Q: The target is a phage related protein from Bacillus: MAKGVRVGLKNIHFAKILTEDENGVTYDTPVKIGNAIEASITPNTNSETLYADDGPSEVESSLGETEVEIGIDQLSTTAQALLLGHTILSDGVLEKKETDIAPYGALLFESATTGGKSKLYALYKGRFQPQEESFATKGDSPEFQTDSISGVFVRRDHDKVWQRSVFTGDEGVKAEVIENWFKKVYEPTTSTP

The starting minibinder is: SRPFEFIEKLEDLGKGDQLIIQILLNQRYGDKNVESEEELLQLMKKLLEKLEEEAKESDDKSYIEGEIYVVKKVIKALEKRIKKNQ

Predicted structure:
Amino acid sequence: MAKGVRVGLKNIHFAKILTEDENGVTYDTPVKIGNAIEASITPNTNSETLYADDGPSEVESSLGETEVEIGIDQLSTTAQALLLGHTILSDGVLEKKETDIAPYGALLFESATTGGKSKLYALYKGRFQPQEESFATKGDSPEFQTDSISGVFVRRDHDKVWQRSVFTGDEGVKAEVIENWFKKVYEPTTSTP
Amino acid sequence: SRPFEFIEKLEDLGKGDQLIIQILLNQRYGDKNVESEEELLQLMKKLLEKLEEEAKESDDKSYIEGEIYVVKKVIKALEKRIKKNQ
Repeated sequence: MAKGVRVGLKNIHFAKILTEDENGVTYDTPVKIGNAIEASITPNTNSETLYADDGPSEVESSLGETEVEIGIDQLSTTAQALLLGHTILSDGVLEKKETDIAPYGALLFESATTGGKSKLYALYKGRFQPQEESFATKGDSPEFQTDSISGVFVRRDHDKVWQRSVFTGDEGVKAEVIENWFKKVYEPTTSTP
Repeated sequence: SRPFEFIEKLEDLGKGDQLIIQILLNQRYGDKNVESEEELLQLMKKLLEKLEEEAKESDDKSYIEGEIYVVKKVIKALEKRIKKNQ
């Protein structure tokens, strides 16, 4: 099985989707998950997706190819609870209920560039789950079990947007966009006369 | 043009591959511009050579092999597109 490509991501935030309908999406305030986290991104397997079936999988493959899998290791209990929909009780105890549902949300992060600049990213709709159950303990080493989660990110239904990004070194990038990237989920401003 | 502007036109490249290669190019080539798909192809071939050398020296080859896999897919997609446009 192809493994994910490890990447160093910085300034990772998650913002829950509060409402989603045919007209748009609203997001909660982004919550910081970590300053620097190693993540993995799974390469697409285009030959198997395109040729597994005769005919109708082509339509499904086109829609499915907006999917991006991101695995994240080494998250705090609080971050895991946010991403998986669990509750941290007022005394700090983690409560996991069978009915907990991981929220959909946006993942915001930064990838550093040479020369001190950065590329800022937003993946607009995705949901996490614990990493595959088939990766249970290997002998006495439970290293793979408790700190890994992975999520699938897709396009938004109303506008098909799946990603936006900005390079902080590009001329014409407004300082306001960079300053606010992690304070709220970016949406373009619609100008009206 | 930014290298990503050419990459997003590649028909055989899924969104996970696109994100990976955006990050790799951002890390290694930052604000570099390319003027053509052929120039991007040469840049990707140079990157492949560097990654293959790093894999020989690395204690964790699986980390670099994933990068090599995606870069090779991008090279193949670029070559296909350049032929189609000739």

A: Every structure and outcome here is a model's prediction, not a measurement.

Q: Do Asp17Ser and Gln27Ser, in binder helix 2, improve predicted binding, or are they a liability? Asp17 hydrogen-bonds and packs with target Asn44; Gln27 grazes target Ala112.

A: They improve it, and this mutant becomes the running best. Ser17 keeps a backbone bond to Asn44, and Ser27 remains peripheral. Smaller side chains may fit more easily, though neither mutation is tested alone.

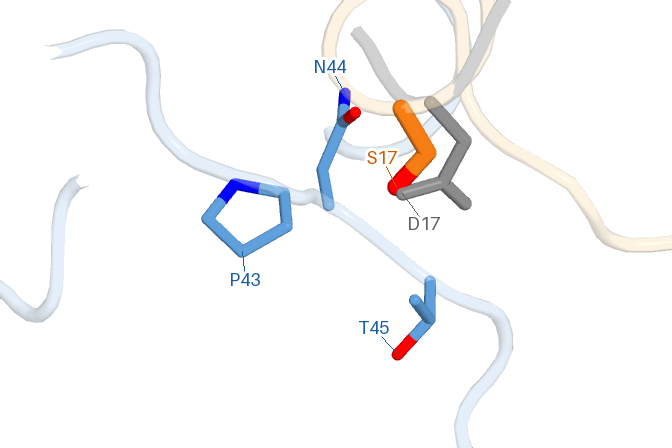
Asp17Ser near target Pro43, Asn44 and Thr45, with the old side chain gray, the new orange and target residues blue. Dashes in these pictures mark polar contacts in a single prediction; the discussion ignores those that don't recur across predictions.

Q: How is predicted binding affected by Gln22Glu, plus Tyr63Asn and Gly66Asn in helix 4? Gln22 contacts target Tyr121, Gln163 and Ser165; Tyr63 rests on target Arg6; Gly66 skims target Val5.

A: Positively, so all three carry forward. Glu22 keeps the Gln163 hydrogen bond. Asn63 bonds to the target backbone at Arg6, and Asn66 at Ala2 and Gly4. These amides plausibly anchor helix 4 by satisfying exposed backbone groups.

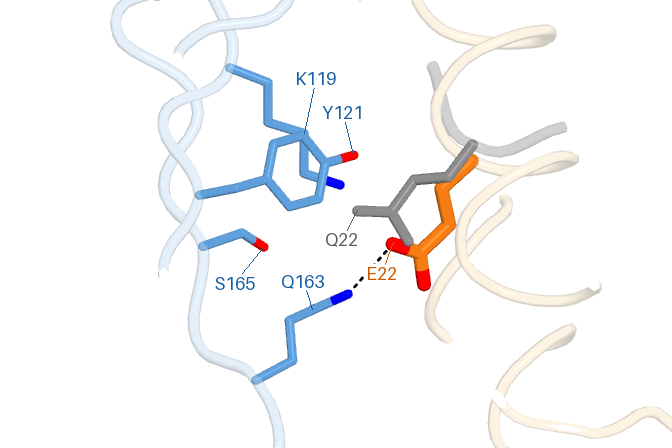
Gln22Glu near target Lys119, Tyr121, Gln163 and Ser165.

Q: Would Gly14Leu, Asp31Gly, Asn66Pro and Tyr69Asn make a stronger or weaker candidate? In binder loops, Gly14 brushes target Asn44 and Asp31 touches target Phe167. Asn66 bonds to the target backbone, and Tyr69 covers target Pro43.

A: Much weaker, the prediction suggests. The binder shifts, and positions 14, 31 and 69 hold no steady contact. Pro66 packs without hydrogen bonding and may distort its helix.

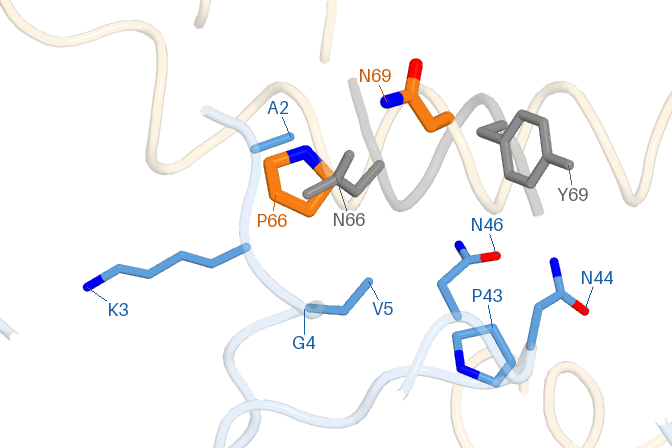
Asn66Pro and Tyr69Asn near target Gly4, Val5 and Pro43.

Q: Are Lys15Tyr, Gln18Arg and Glu65Gln a predicted help or a liability? Lys15 and Gln18, in helix 2, lean on target Trp162, and Lys15 pairs backbones with target Leu63. Glu65 has no stable contact.

A: Neither; they're neutral, so the running best stays. Tyr15 and Arg18 still meet Trp162, Gln65 stays free, and the backbone pairing survives, presumably because it needs no particular side chain.

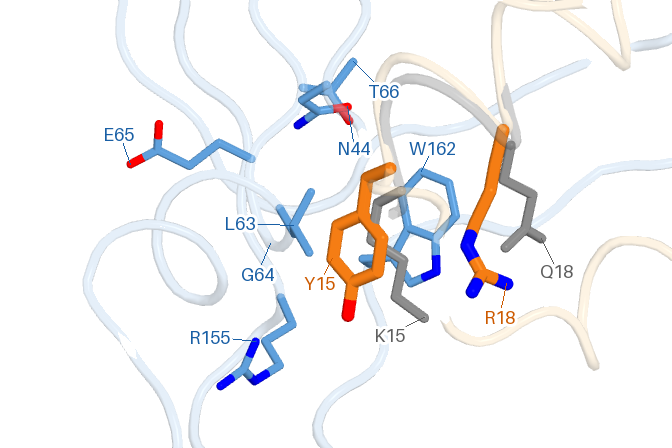
Lys15Tyr and Gln18Arg near target Leu63 and Trp162.

Q: What do Lys15Asp, Ser17Phe and Asp60Pro do to expected binding? Lys15 lies against target Trp162, Ser17 bonds to target Asn44, and loop residue Asp60 forms a salt bridge with target Arg6.

A: They lower it. Asp15 gains a bridge to target Arg155, and Phe17 packs on target Pro43 and Thr45. That apparently cannot offset losing the Arg6 bridge and the Asn44 bonds from binder positions 16 and 17.

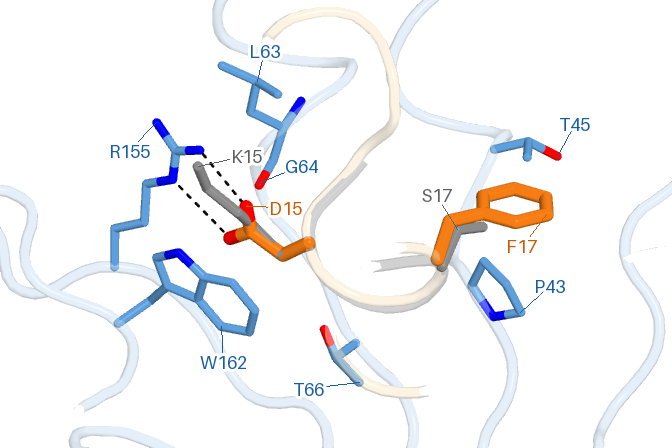
Lys15Asp and Ser17Phe near target Pro43, Thr45, Arg155 and Trp162.

Q: Is a mutant with Leu13Tyr, Glu22Arg, Ile23Leu and Lys61His stronger or weaker? Leu13 grazes target Asn44, Glu22 bonds to target Gln163, Ile23 touches target Val7, and Lys61 has no steady partner.

A: Far weaker, as modelled. Leu23 still meets Val7, but Arg22 brings positive charge near target Lys119. Repulsion may contribute as the binder moves and positions 15 to 17 lose backbone bonds.

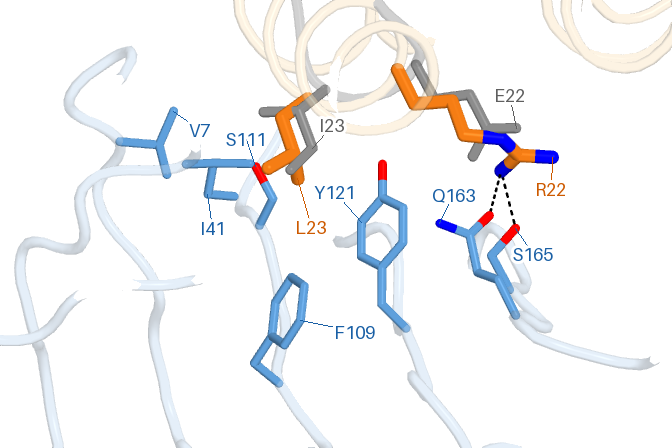
Ile23Leu and Glu22Arg near target Val7, Tyr121 and Gln163.

Q: Do Lys15Arg, Gly16Phe, Lys73Gly and Lys76Gln help or hurt? Lys15 pairs with target Leu63 and Gly16 with target Asn44. In helix 4, Lys73 skims target Thr45 and Lys76 is free.

A: They're a large predicted liability. Phe16 lies across target residues 41 to 44, the pose changes, and Ser17 loses Asn44. The ring probably crowds a close backbone approach, while Arg15 faces like-charged target Arg155.

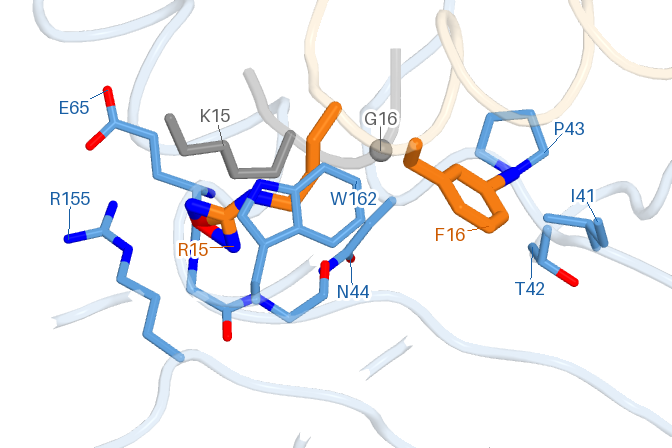
Lys15Arg and Gly16Phe near target Pro43, Asn44, Arg155 and Trp162.

Q: How is computed binding affected by Asn26Asp, Ser27Tyr, Asp31Val and Glu67Met? Asn26 contacts target Thr113, Lys119 and Tyr121, and Ser27 brushes target Ala112. Asp31 touches target Phe167, and Glu67 target Val5.

A: Positively, making this the running best. Asp26 forms a salt bridge with Lys119, and Tyr27 settles on Ala112. Val31 and Met67 keep their partners, now matching nonpolar surfaces with nonpolar side chains. Any of these could contribute.

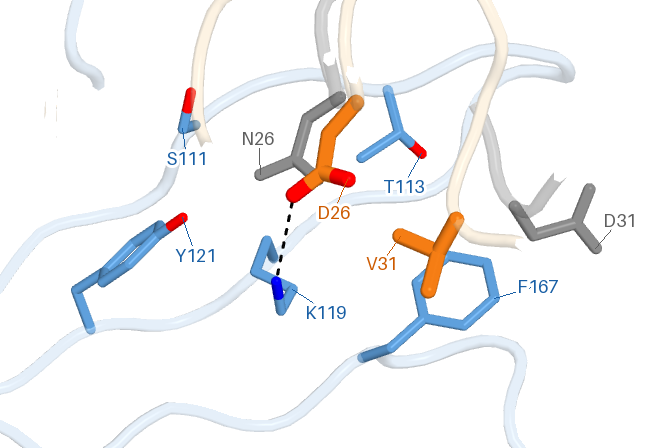
Asn26Asp and Asp31Val near target Lys119, Tyr121 and Phe167.

Q: Would Gly14Asn, Gly16Ser, Leu19Tyr and Asp26Tyr give a stronger or weaker candidate? Both glycines bond to target Asn44, Leu19 nestles against target Ile41, Tyr121 and Leu123, and Asp26 pairs with target Lys119.

A: Far weaker, it seems: no reliable complex is predicted, so new contacts are unknown. Crowding and the loss of an acid are possible causes.

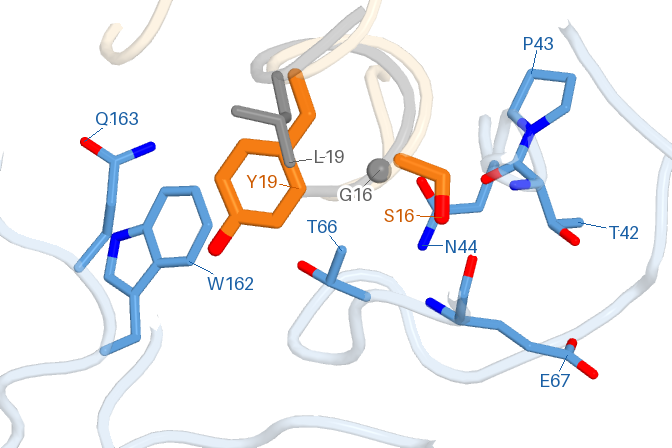
Leu19Tyr and Gly16Ser, overlaid on the earlier pose, near target Pro43, Asn44 and Trp162.

Q: Are Gly14Ser and Leu78Met an improvement or a liability? Gly14 pairs backbones with target Asn44; Leu78, in helix 4, has no lasting contact.

A: A large liability in the prediction. Met78 stays clear, while Ser14 bonds to the backbone of target Pro43. Binder Asp12 loses its backbone bond to target Asn46, and Gly16 and Ser17 lose theirs to Asn44. The loop may need glycine's conformational freedom.

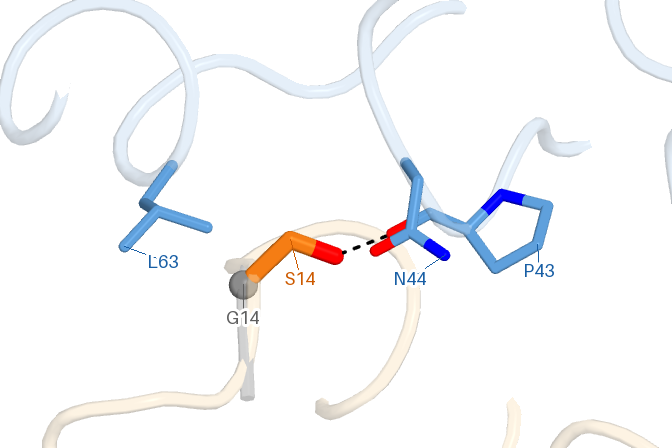
Gly14Ser near target Pro43, Asn44 and Leu63.

Q: How is predicted binding affected by Ser17Ala and Asn66Arg? Ser17 hydrogen-bonds to target Asn44, and Asn66 to the backbone of target Gly4.

A: It isn't, really, and neither is kept. Ala17 packs on target Pro43, Arg66 only skims the target, and binder Gly16 loses its Asn44 bond. These hydrogen bonds therefore look dispensable here.

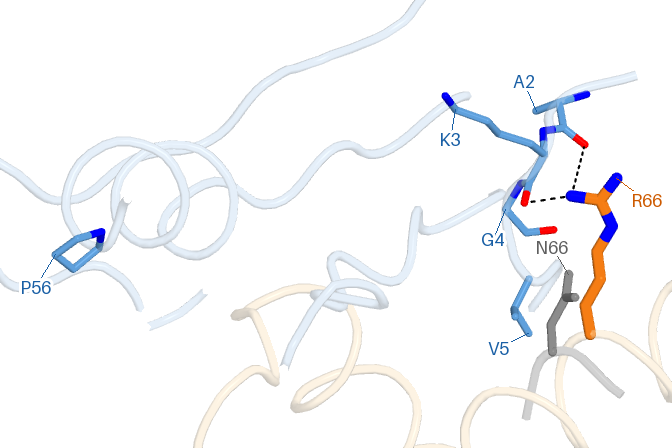
Asn66Arg near target Ala2, Lys3, Gly4 and Val5.

Q: Would Ile7Asn, in helix 1, with Leu78Met be stronger or weaker? Neither original residue holds a target contact.

A: Neither; the prediction is about equivalent, and the running best stands. Asn7 just reaches target Gln163, and Met78 remains free. Leu78Met seems tolerated, implicating Gly14Ser in the earlier drop.

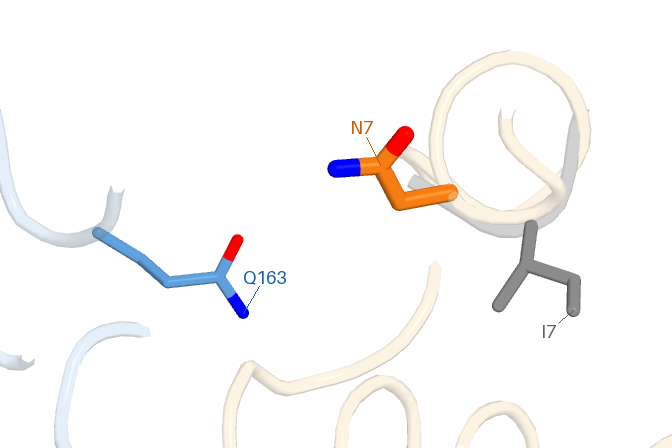
Ile7Asn near target Gln163, with the old binder overlaid on the new pose.

Q: Do Phe4Ile and Gly14Ser improve expected binding or harm it? Phe4, in helix 1, grazes target Gln163; Gly14 pairs with target Asn44.

A: They harm it greatly. Ile4 makes no steady contact. Ser14 bonds to Asn44, yet binder positions 12, 16 and 17 again lose backbone bonds, strengthening the case against this serine.

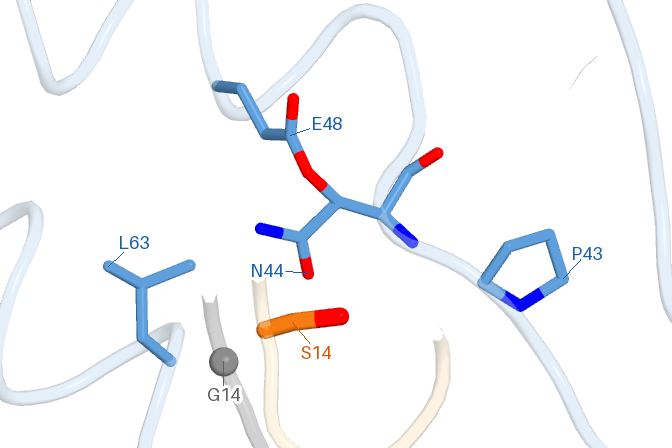
Gly14Ser near target Pro43, Asn44, Glu48 and Leu63.

Q: How do Gly14Pro, Lys15Gln, Ser17Asp and Val31Glu affect modelled binding? Gly14 and Ser17 bond to target Asn44, Lys15 to target Leu63, and Val31 touches target Phe167.

A: Negatively. Gln15 and Asp17 retain those partners, but Pro14, lacking a backbone NH, only packs, and Glu31 trades Phe167 for target Thr114. Disturbed loop pairing is again a plausible cause.

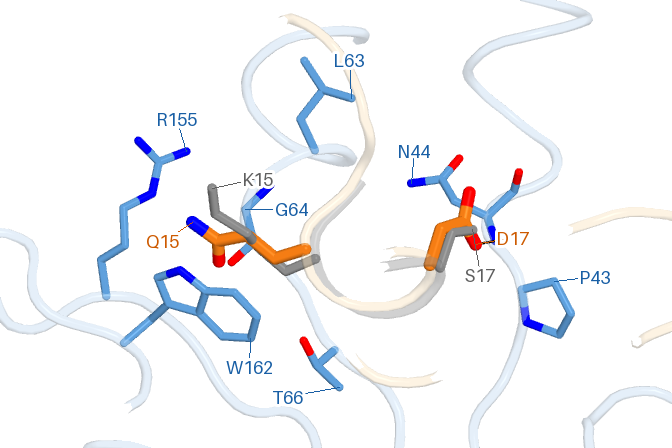
Lys15Gln and Ser17Asp near target Asn44, Leu63 and Trp162.

Q: Would Ser17Lys, Leu19Met, Gly30Asn and Tyr69Asn be stronger or weaker? Ser17 bonds to target Asn44, Leu19 fills the patch around target Ile41, Gly30 brushes target Thr114, and Tyr69 now lacks a steady partner.

A: Much weaker, with no dependable pose predicted. Longer side chains at 17 and 19 might fit poorly, but there are no contacts to confirm it.

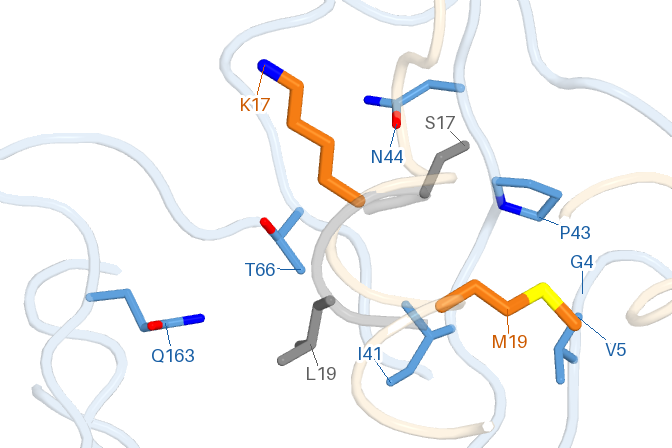
Leu19Met and Ser17Lys, overlaid on the earlier pose, near target Ile41, Pro43 and Asn44.

Q: Are Glu22Asp, Asp26Arg, Val31Pro and Asp60His a gain or a liability? Glu22 and Asp26 now both bridge to target Lys119, Val31 meets target Phe167, and Asp60 bridges to target Arg6.

A: A severe predicted liability, leaving no trustworthy placement. Shortening one acid and removing two probably spoils the charge match.

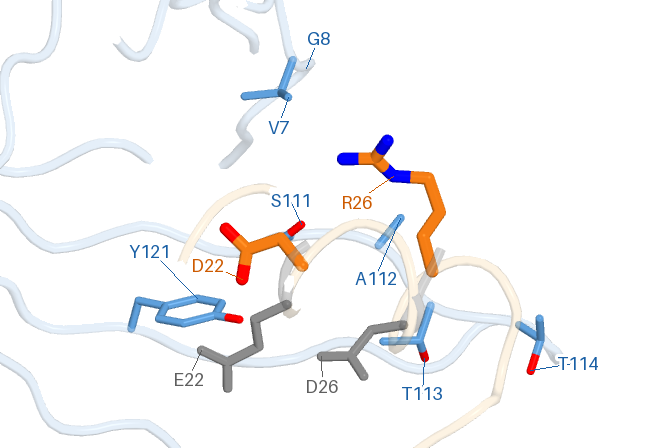
Asp26Arg and Glu22Asp, overlaid on the earlier pose, near target Ser111, Thr113 and Tyr121.

Q: How is predicted binding affected by Arg2Tyr, Phe4Gly, Gln18Glu and Lys73Arg? Arg2 bridges to target Asp170, Phe4 and Gln18 graze target Gln163 and Trp162 respectively, and Lys73 rests on target Thr45.

A: Negatively. Tyr2 swaps the salt bridge for hydrogen bonds, Glu18 packs on Trp162, Gly4 has no contact, and Arg73 only brushes Thr45. Glycine may loosen helix 1, but the contacts reveal no single cause.

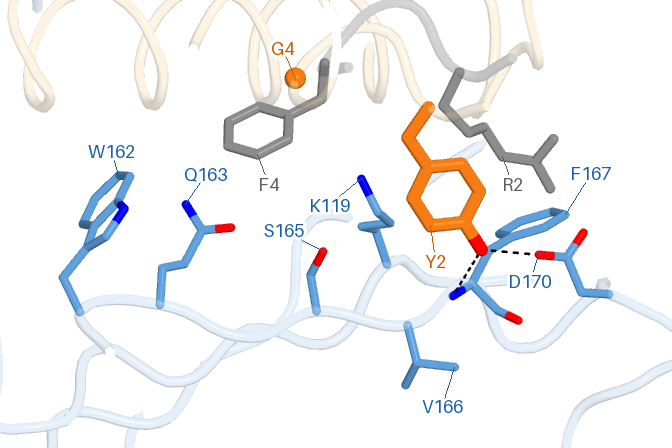
Arg2Tyr and Phe4Gly near target Gln163, Phe167 and Asp170.

Q: Which design is best overall?

A: The mutant carrying Asp17Ser, Gln22Glu, Asn26Asp, Gln27Tyr, Asp31Val, Tyr63Asn, Gly66Asn and Glu67Met. It is predicted to bind far better than the start, with a confidently modelled interface: SRPFEFIEKLEDLGKGSQLIIEILLDYRYGVKNVESEEELLQLMKKLLEKLEEEAKESDDKSNIENMIYVVKKVIKALEKRIKKNQ

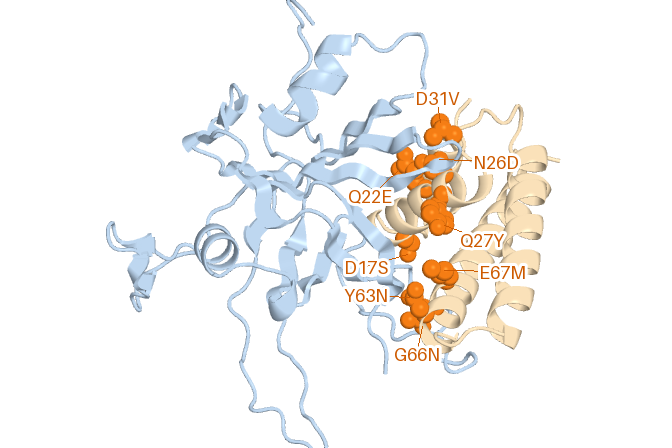
The final complex, with the target pale blue, the binder pale orange and side chains changed from the start as orange spheres.

Q: What does this target want from a binder?

A: The predictions favor a close backbone fit from binder positions 12 to 17 along target Asn44, Asn46 and Leu63, with glycine at 14 and 16 and a small residue at 17.

They favor nonpolar packing: binder Leu19, Ile20 and Ile23 over target Val5, Val7, Ile41, Tyr121 and Leu123, flanked by binder Tyr27, Val31 and Met67. Binder acids at 22 and 26 suit target Lys119, while binder Asp60 and Asn63 suit target Arg6.

They disfavor replacing either glycine, especially Gly14, and putting positive charge beside Lys119. Because the mutations come in groups, these preferences remain inferences.